Nanobody edits against a Methanoregula heavy-metal-associated domain

The target is a heavy-metal-associated domain-containing protein from an unclassified Methanoregula, and the sequence may cover just one of its domains.

Target sequence: MTEQERNKPEPGSAGTAAMKEIVINVGGMMCGHCIKRTEAALGRLPGVTRATVSLEKKQVAVVFDPSRSSPDDMKKAIVGAGYQYLGYTGEA

Starting nanobody (VHH): QVQLVESGGGLVQAGGSLRLSCAASRSISSFLFIGWYRQAPGKQRELVADIISDGDTFYADSVKGRFTIARDNAKNTAYLQMNSLKPEDTAVYYCNARESLESDEELWGQGTQVTVSS

This is the structural model for those sequences.
């Protein structure tokens, strides 16, 4: 008896299973309002569950469900918030 | 569960005004964001305006100077005051919010139709 099909989680059923993390380099973030605006912009994307902004490093670490959002979606969100997208690295 | 109830849409002549309301079932003062998207027939949904947790506001370029978003924490309600309406503002307007990144998914209202006649 094969139980895999009965035991597989539904797509999107566990927010942390299959999550990825990337670190995006972002220009133009100068203050604490930039932290909240960046968090809100990324939080509009489906499947984003964490966005950790470093004003010092000019980076944001994003934890996300790759079946619901992509790095290109994040680029659009950051640019739409008025900041510069300077690329990303895929961190696990 | 947080629920969003929209109201205030309707038919209005160009140059007129409408105020949309989005009432939440709990406090909205610390929401990551609360605001409105709109979608016209055959077009992609676009963000119109929002207010975020520190009180900062955003407006799409097409509505700047004409629309004002505000929140009334006593009533757990966000308002979108839409002045100087144009036929191009005709769309279904959706209230949209997210309480936090850590615990909640994005919330959507059912939409309210705004029709601006020339």
């Amino acid at each position: 008896m094969t139980e895999q099909e009965r035991n597989k989680p539904e797509p999107g059923s566990a927010g942390t299973a299959a999550m990825k993390e990337i670190v995006i380099n972002v220009g133009g973030m100068m203050c604490g309002h930039c932290i909240k605006r960046t968090e809100a912009a990324l939080g509009r994307l489906p499947g984003v569950t964490r966005a950790t902004v470093s004003l010092e490093k000019k980076q944001v670490a994003v934890v996300f469900d790759p079946s619901r959002s992509s790095p290109d979606d994040m680029k659009k969100a950051i640019v739409g918030a008025g900041y510069q997208y300077l690329g990303y690295t895929g961190e696990a | 569960q947080v629920q969003l109830v929209e109201s205030g849409g309707g038919l209005v002549q160009a140059g007129g005004s409408l105020r949309l309301s989005c009432a939440a079932s709990r406090s909205i003062s610390s929401f990551l964001f609360i605001g409105w998207y709109r979608q016209a027939p055959g077009k992609q949904r676009e963000l119109v305006a929002d207010i975020i947790s520190d009180g900062d506001t955003f407006y799409a370029d097409s509505v700047k100077g004409r629309f004002t978003i505000a929140r009334d924490n006593a009533k757990n309600t966000a308002y979108l005051q839409m002045n100087s309406l144009k036929p191009e503002d005709t769309a279904v307007y959706y209230c949209n919010a997210r309480e936090s990144l850590e615990s909640d998914e994005e919330l959507w209202g059912q939409g309210t139709q705004v029709t601006v006649s020339s």

The site centred on a helical face bearing His33, Lys36, Arg37, Glu39, Ala40, Gly43 and Arg44. It also took in Val48, the strand from Thr49 to Ala51, and helical Gly80. Numbering is sequential along each chain rather than by an antibody scheme. Nothing here rests on binding measurements, as every structure and effect was predicted.

All edits were in the nanobody. Each mutant was built on and compared with the baseline, the best design up to that point.

1. F33Y added a hydroxyl to CDR1's Phe33, which lay against the target's Ala40, Gly43 and Arg44. Predicted stability was about the same, so the edit was dropped. Tyr33 kept Ala40 and Arg44 but lost Gly43, while the nanobody's Tyr37 gained a hydrogen bond to Arg44 and its Asp56 met the target's His33. The shared ring probably did the work.

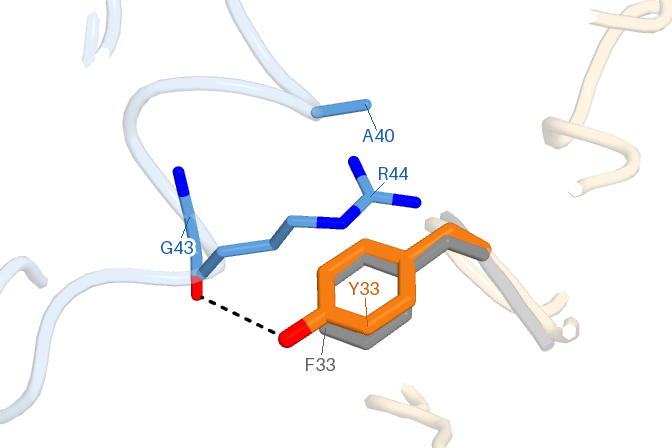
F33Y beside the target's Ala40, Gly43 and Arg44, with the old side chain gray, the new one orange and target residues blue. In every panel, a dashed line is a polar contact in that particular model; some don't hold up in repeat predictions, and the text doesn't count them.

2. L32E and F33T made both hydrophobic CDR1 contacts polar. Leu32 had touched the target's Glu39 and Ala40, and Phe33 its Ala40, Gly43 and Arg44. The pair was predicted to destabilize the complex severely and was discarded. No reliable binding mode emerged. Repulsion from Glu39 or loss of the ring could be responsible.

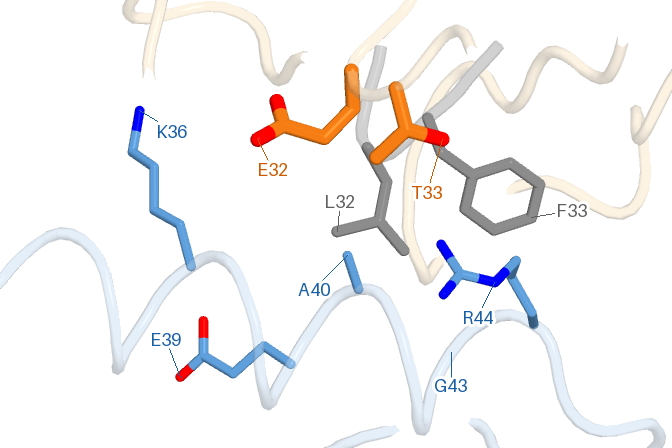
L32E and F33T near the target's Glu39, Ala40, Gly43 and Arg44.

3. D50Q neutralized CDR2's Asp50, which formed salt bridges with the target's Arg37 and Arg44. This left predicted stability essentially unchanged, and the baseline stood. Gln50 lost the bridges but hydrogen-bonded to Arg44 and rested against it, suggesting that a neutral polar partner could suffice here.

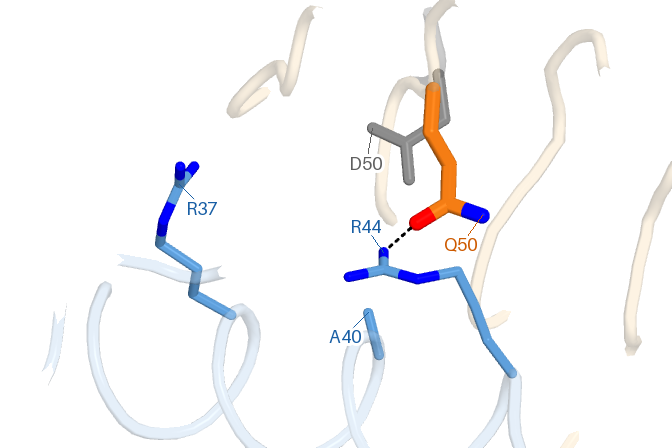
D50Q with the target's Arg37, Ala40 and Arg44.

4. I52T and F58W changed two CDR2 residues. Ile52 sat against the target's Lys36, Arg37 and Ala40, while Phe58 only grazed Arg37 and Gly80. Together they were predicted to stabilize the complex greatly, and this mutant became the baseline. Thr52 kept Lys36 and Arg37, while Trp58 lay against Arg37 and hydrogen-bonded to Gly80's backbone. The nanobody's Tyr37 gained a hydrogen bond to Arg44, and Asp56 added contact with His33 and a backbone hydrogen bond to Arg37. Tryptophan offers a broad ring and an NH donor, a plausible advantage, but neither edit was tested alone.

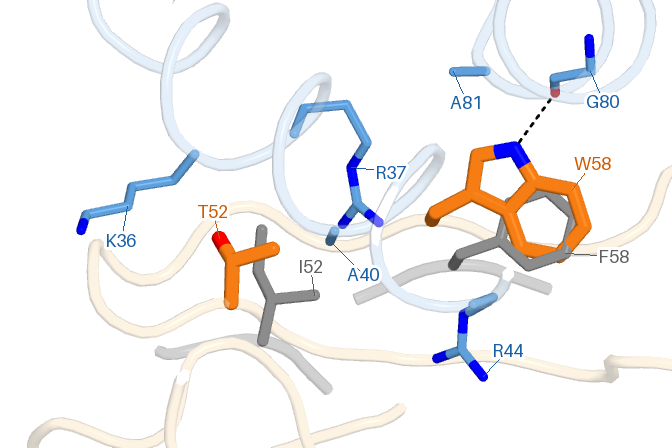
I52T and F58W among the target's Lys36, Arg37, Ala40 and Gly80.

5. S53D and L101D introduced two acids. CDR2's Ser53 had brushed the target's Lys36, and CDR3's Leu101 covered its Thr49, Arg50 and Ala51. A large destabilization was predicted, so neither was kept. The binding mode became uncertain. Aspartate may have been a poor substitute for leucine's nonpolar surface, even near Arg50, though S53D could share the blame.

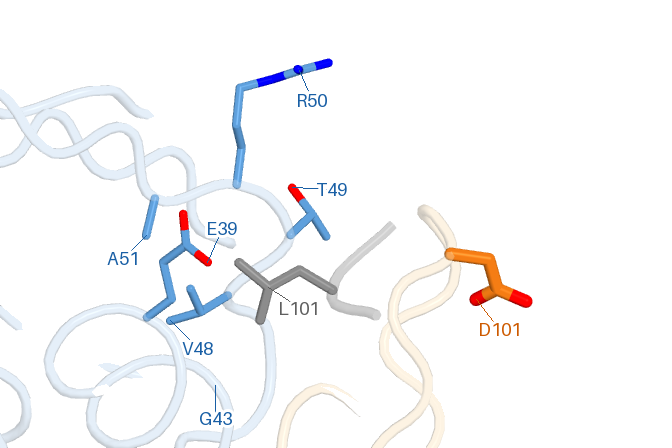
L101D overlaid on the earlier pose, by the target's Thr49, Arg50 and Ala51.

6. R98N and L101F both altered CDR3, where Arg98 hydrogen-bonded to the backbone of the target's Gly43 and Leu101 lay along its strand. This combination was predicted to destabilize the complex sharply and was rejected. It could not be placed reliably. Short, neutral asparagine might have failed to reach Gly43, but this mutant could not separate the edits.

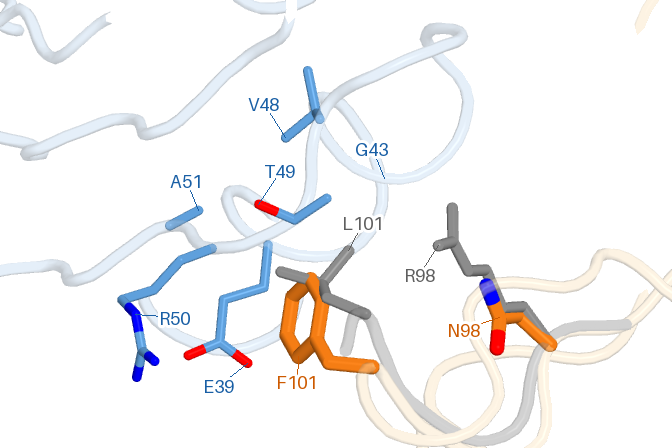
R98N and L101F overlaid on the earlier pose, near the target's Gly43 and Val48 to Ala51.

7. E102S removed the charge of CDR3's Glu102, which made only glancing contact with the target's Thr49. Predicted stability fell steeply, and Glu102 stayed. No dependable arrangement was found, and so slight a contact does not explain the loss. Glutamate may have supported the loop's shape or attracted this basic surface.

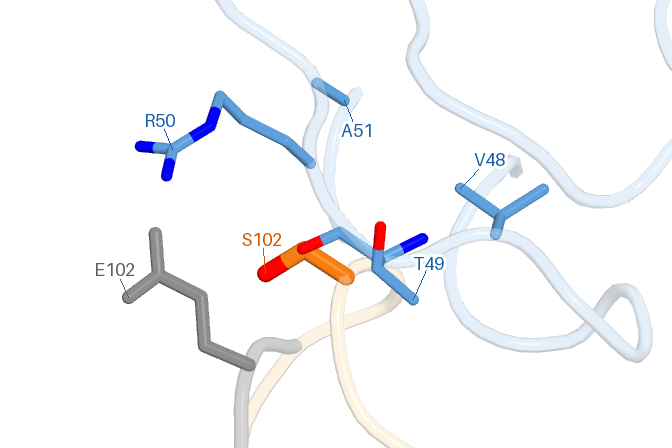
E102S overlaid on the earlier pose, beside the target's Thr49 and Arg50.

8. L32A and F33L shrank the CDR1 pair while keeping it nonpolar. The old side chains covered the target's Glu39, Ala40 and Arg44. The mutant was predicted to destabilize the complex heavily and was set aside. Its placement was unresolved. Hydrophobicity alone apparently fell short, although either edit could have been the cause.

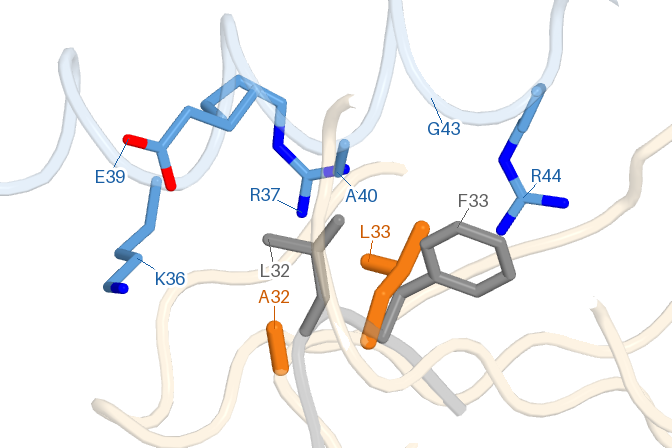
L32A and F33L overlaid on the earlier pose, near the target's Glu39, Ala40 and Arg44.

9. L32Y put an aromatic ring where Leu32 met the target's Glu39 and Ala40. It was predicted to destabilize the complex greatly, so leucine remained. No trustworthy contacts could be read. This isolated position 32 as sensitive, perhaps because the spot suited leucine's particular size and shape.

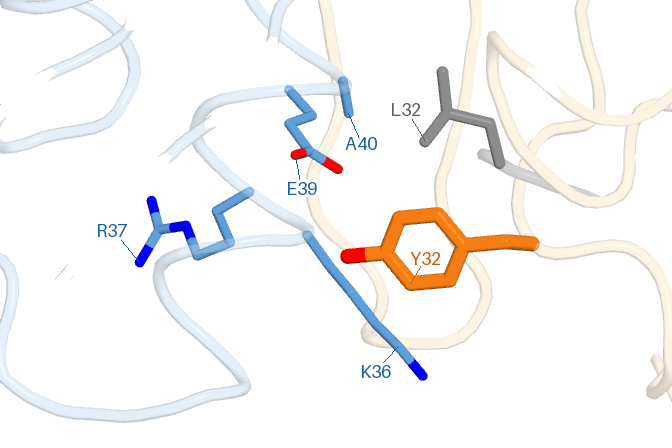
L32Y by the target's Lys36, Glu39 and Ala40.

10. R98Q replaced Arg98, the hydrogen-bond donor to the target's Gly43 backbone. The prediction was a much less stable complex, and the edit went no further. The model gave no convincing fit. Glutamine can also donate hydrogen bonds, so the missing ingredient was probably length, positive charge or both.

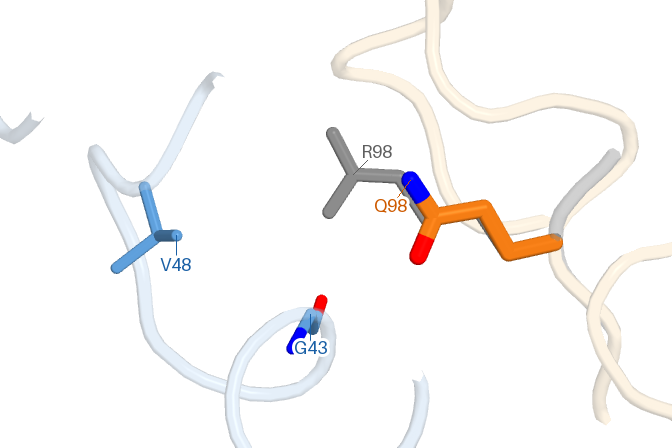
R98Q overlaid on the earlier pose, with the target's Gly43 and Val48.

11. L101A trimmed Leu101, which rested on the target's Thr49, Arg50 and Ala51. A marked destabilization was predicted, leaving the baseline in place. The partners found no well-defined orientation. A methyl group was likely too small to cover the strand.

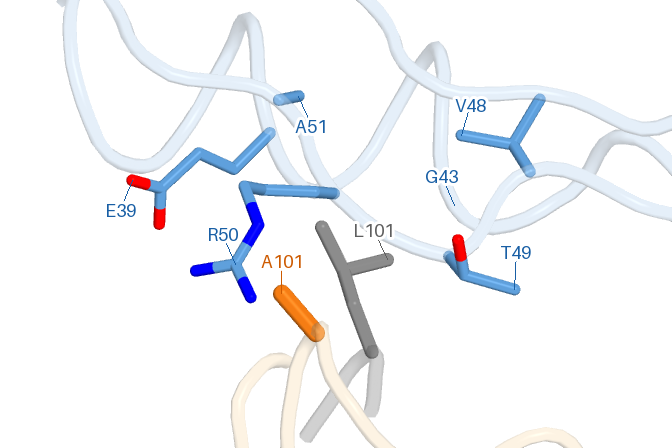
L101A overlaid on the earlier pose, facing the target's Val48 to Ala51.

12. R98K substituted lysine for Arg98, which hydrogen-bonded to the target's Gly43 backbone. It was predicted to stabilize the complex and joined I52T and F58W in the baseline. Lys98 leaned on Gly43 without that bond, and Leu101 gained contact with the target's Glu39 and Val48. A long, positive side chain thus seemed to matter more than the bond, and the slimmer lysine may have let CDR3 settle closer.

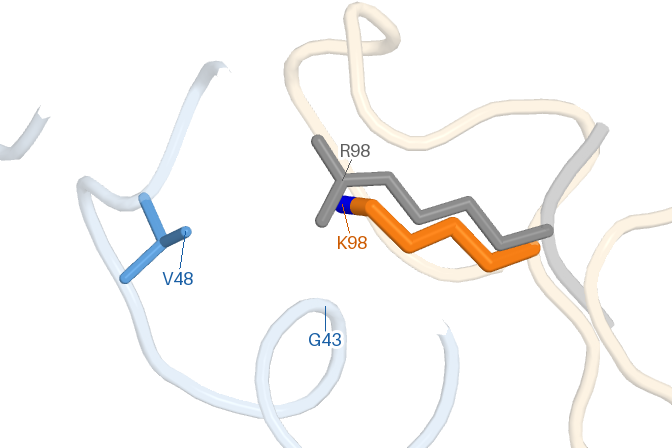
R98K next to the target's Gly43 and Val48.

13. L101F enlarged Leu101, which now touched the target's Glu39, Gly43 and Val48 through Ala51. Predicted stability hardly moved, and leucine was retained. Phe101 touched the same residues, while the nanobody's Leu32 lost Ala40 and Lys98 lost Gly43. Either large hydrophobe apparently served, which pointed to R98N as the likelier problem in mutant 6, although the baseline differed.

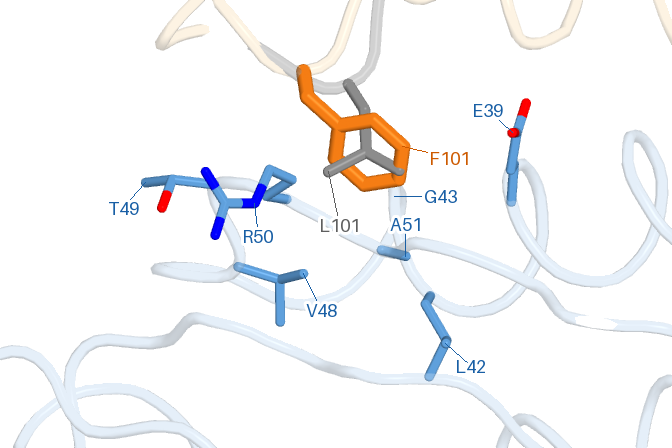
L101F against the target's Glu39, Gly43 and Val48 to Ala51.

14. W58R put a positive charge in place of Trp58, which contacted the target's Arg37 and hydrogen-bonded to its Gly80 backbone. This was predicted to destabilize the complex substantially and was not adopted. The nanobody shifted, with Arg58 hydrogen-bonding to the backbone of the target's Arg44, close to that residue's like charge. Asp56 gained a salt bridge to Arg44 and Thr52 reached Ala40, but Tyr37 and Leu47 lost Arg44, and Phe33 lost Ala40. Losing the ring and adding repulsion probably both hurt.

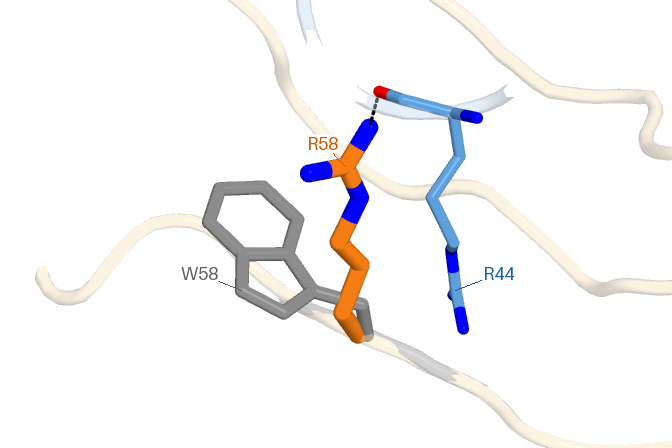
W58R and the target's Arg44, with the old binder overlaid on the new pose.

15. D54V and T57I made CDR2 more hydrophobic. Asp54 hydrogen-bonded to the target's His33 and touched Lys36, while Thr57 skimmed Arg37. The predicted complex was far less stable, and both edits were dropped. Val54 still touched His33 and Lys36, but hydrogen-bonded to His33 through its backbone, and Ile57 remained peripheral. Losing an acid beside Lys36 was a plausible cause, though an effect of T57I could not be excluded.

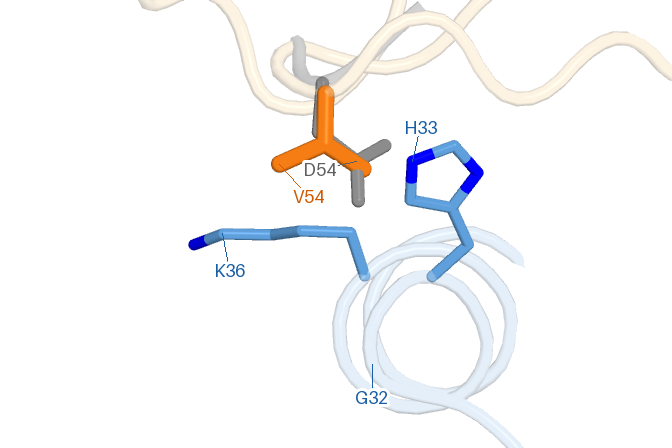
D54V near the target's Gly32, His33 and Lys36.

16. F33Y was tried on the current baseline, where Phe33 touched the target's Ala40 and Arg44. It was predicted neither to stabilize nor to destabilize the complex appreciably, so Phe33 stayed. Tyr33 made the same contacts, and the hydroxyl again seemed to add little.

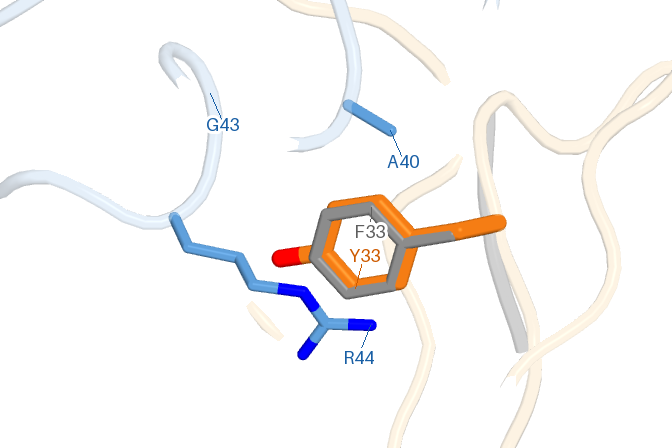
F33Y with the target's Ala40, Gly43 and Arg44.

The best design was mutant 12, carrying I52T, F58W and R98K. Its complex was predicted to be far more stable than the starting one, with moderate confidence in the interface.

Final nanobody: QVQLVESGGGLVQAGGSLRLSCAASRSISSFLFIGWYRQAPGKQRELVADITSDGDTWYADSVKGRFTIARDNAKNTAYLQMNSLKPEDTAVYYCNAKESLESDEELWGQGTQVTVSS

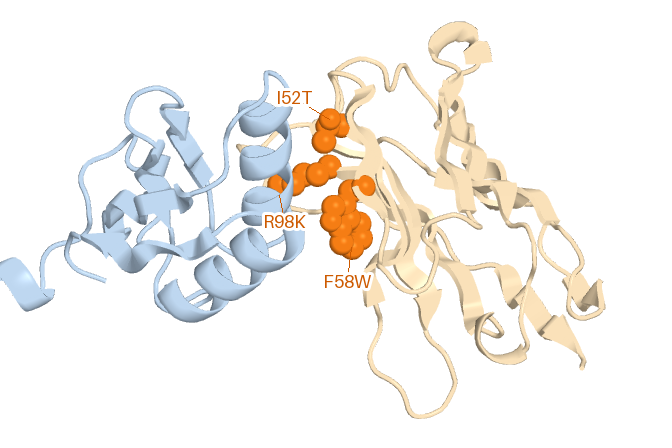
The final complex, with the target pale blue, the nanobody pale orange and side chains that differ from the start as orange spheres.

Overall, the predictions favored leucine at nanobody position 32 and an aromatic residue at 33, covering the target's Ala40. In CDR2 they favored Thr52 together with Trp58 against the target's Arg37. Asp50, Asp54 and Asp56 complemented the basic helix, although glutamine served equally at 50, and the nanobody's Tyr37, Leu47 and Asn96 helped surround the target's Arg44. CDR3 did best with a long cation at 98, preferably lysine, a large hydrophobe at 101 over the strand, and glutamate at 102.

The predictions argued against tyrosine at 32, arginine at 58, glutamine at 98, alanine at 101 and serine at 102. Shrinking the CDR1 pair, making it polar, adding acids at 53 and 101, or placing hydrophobes at 54 and 57 also fared badly, though these were tested only as pairs.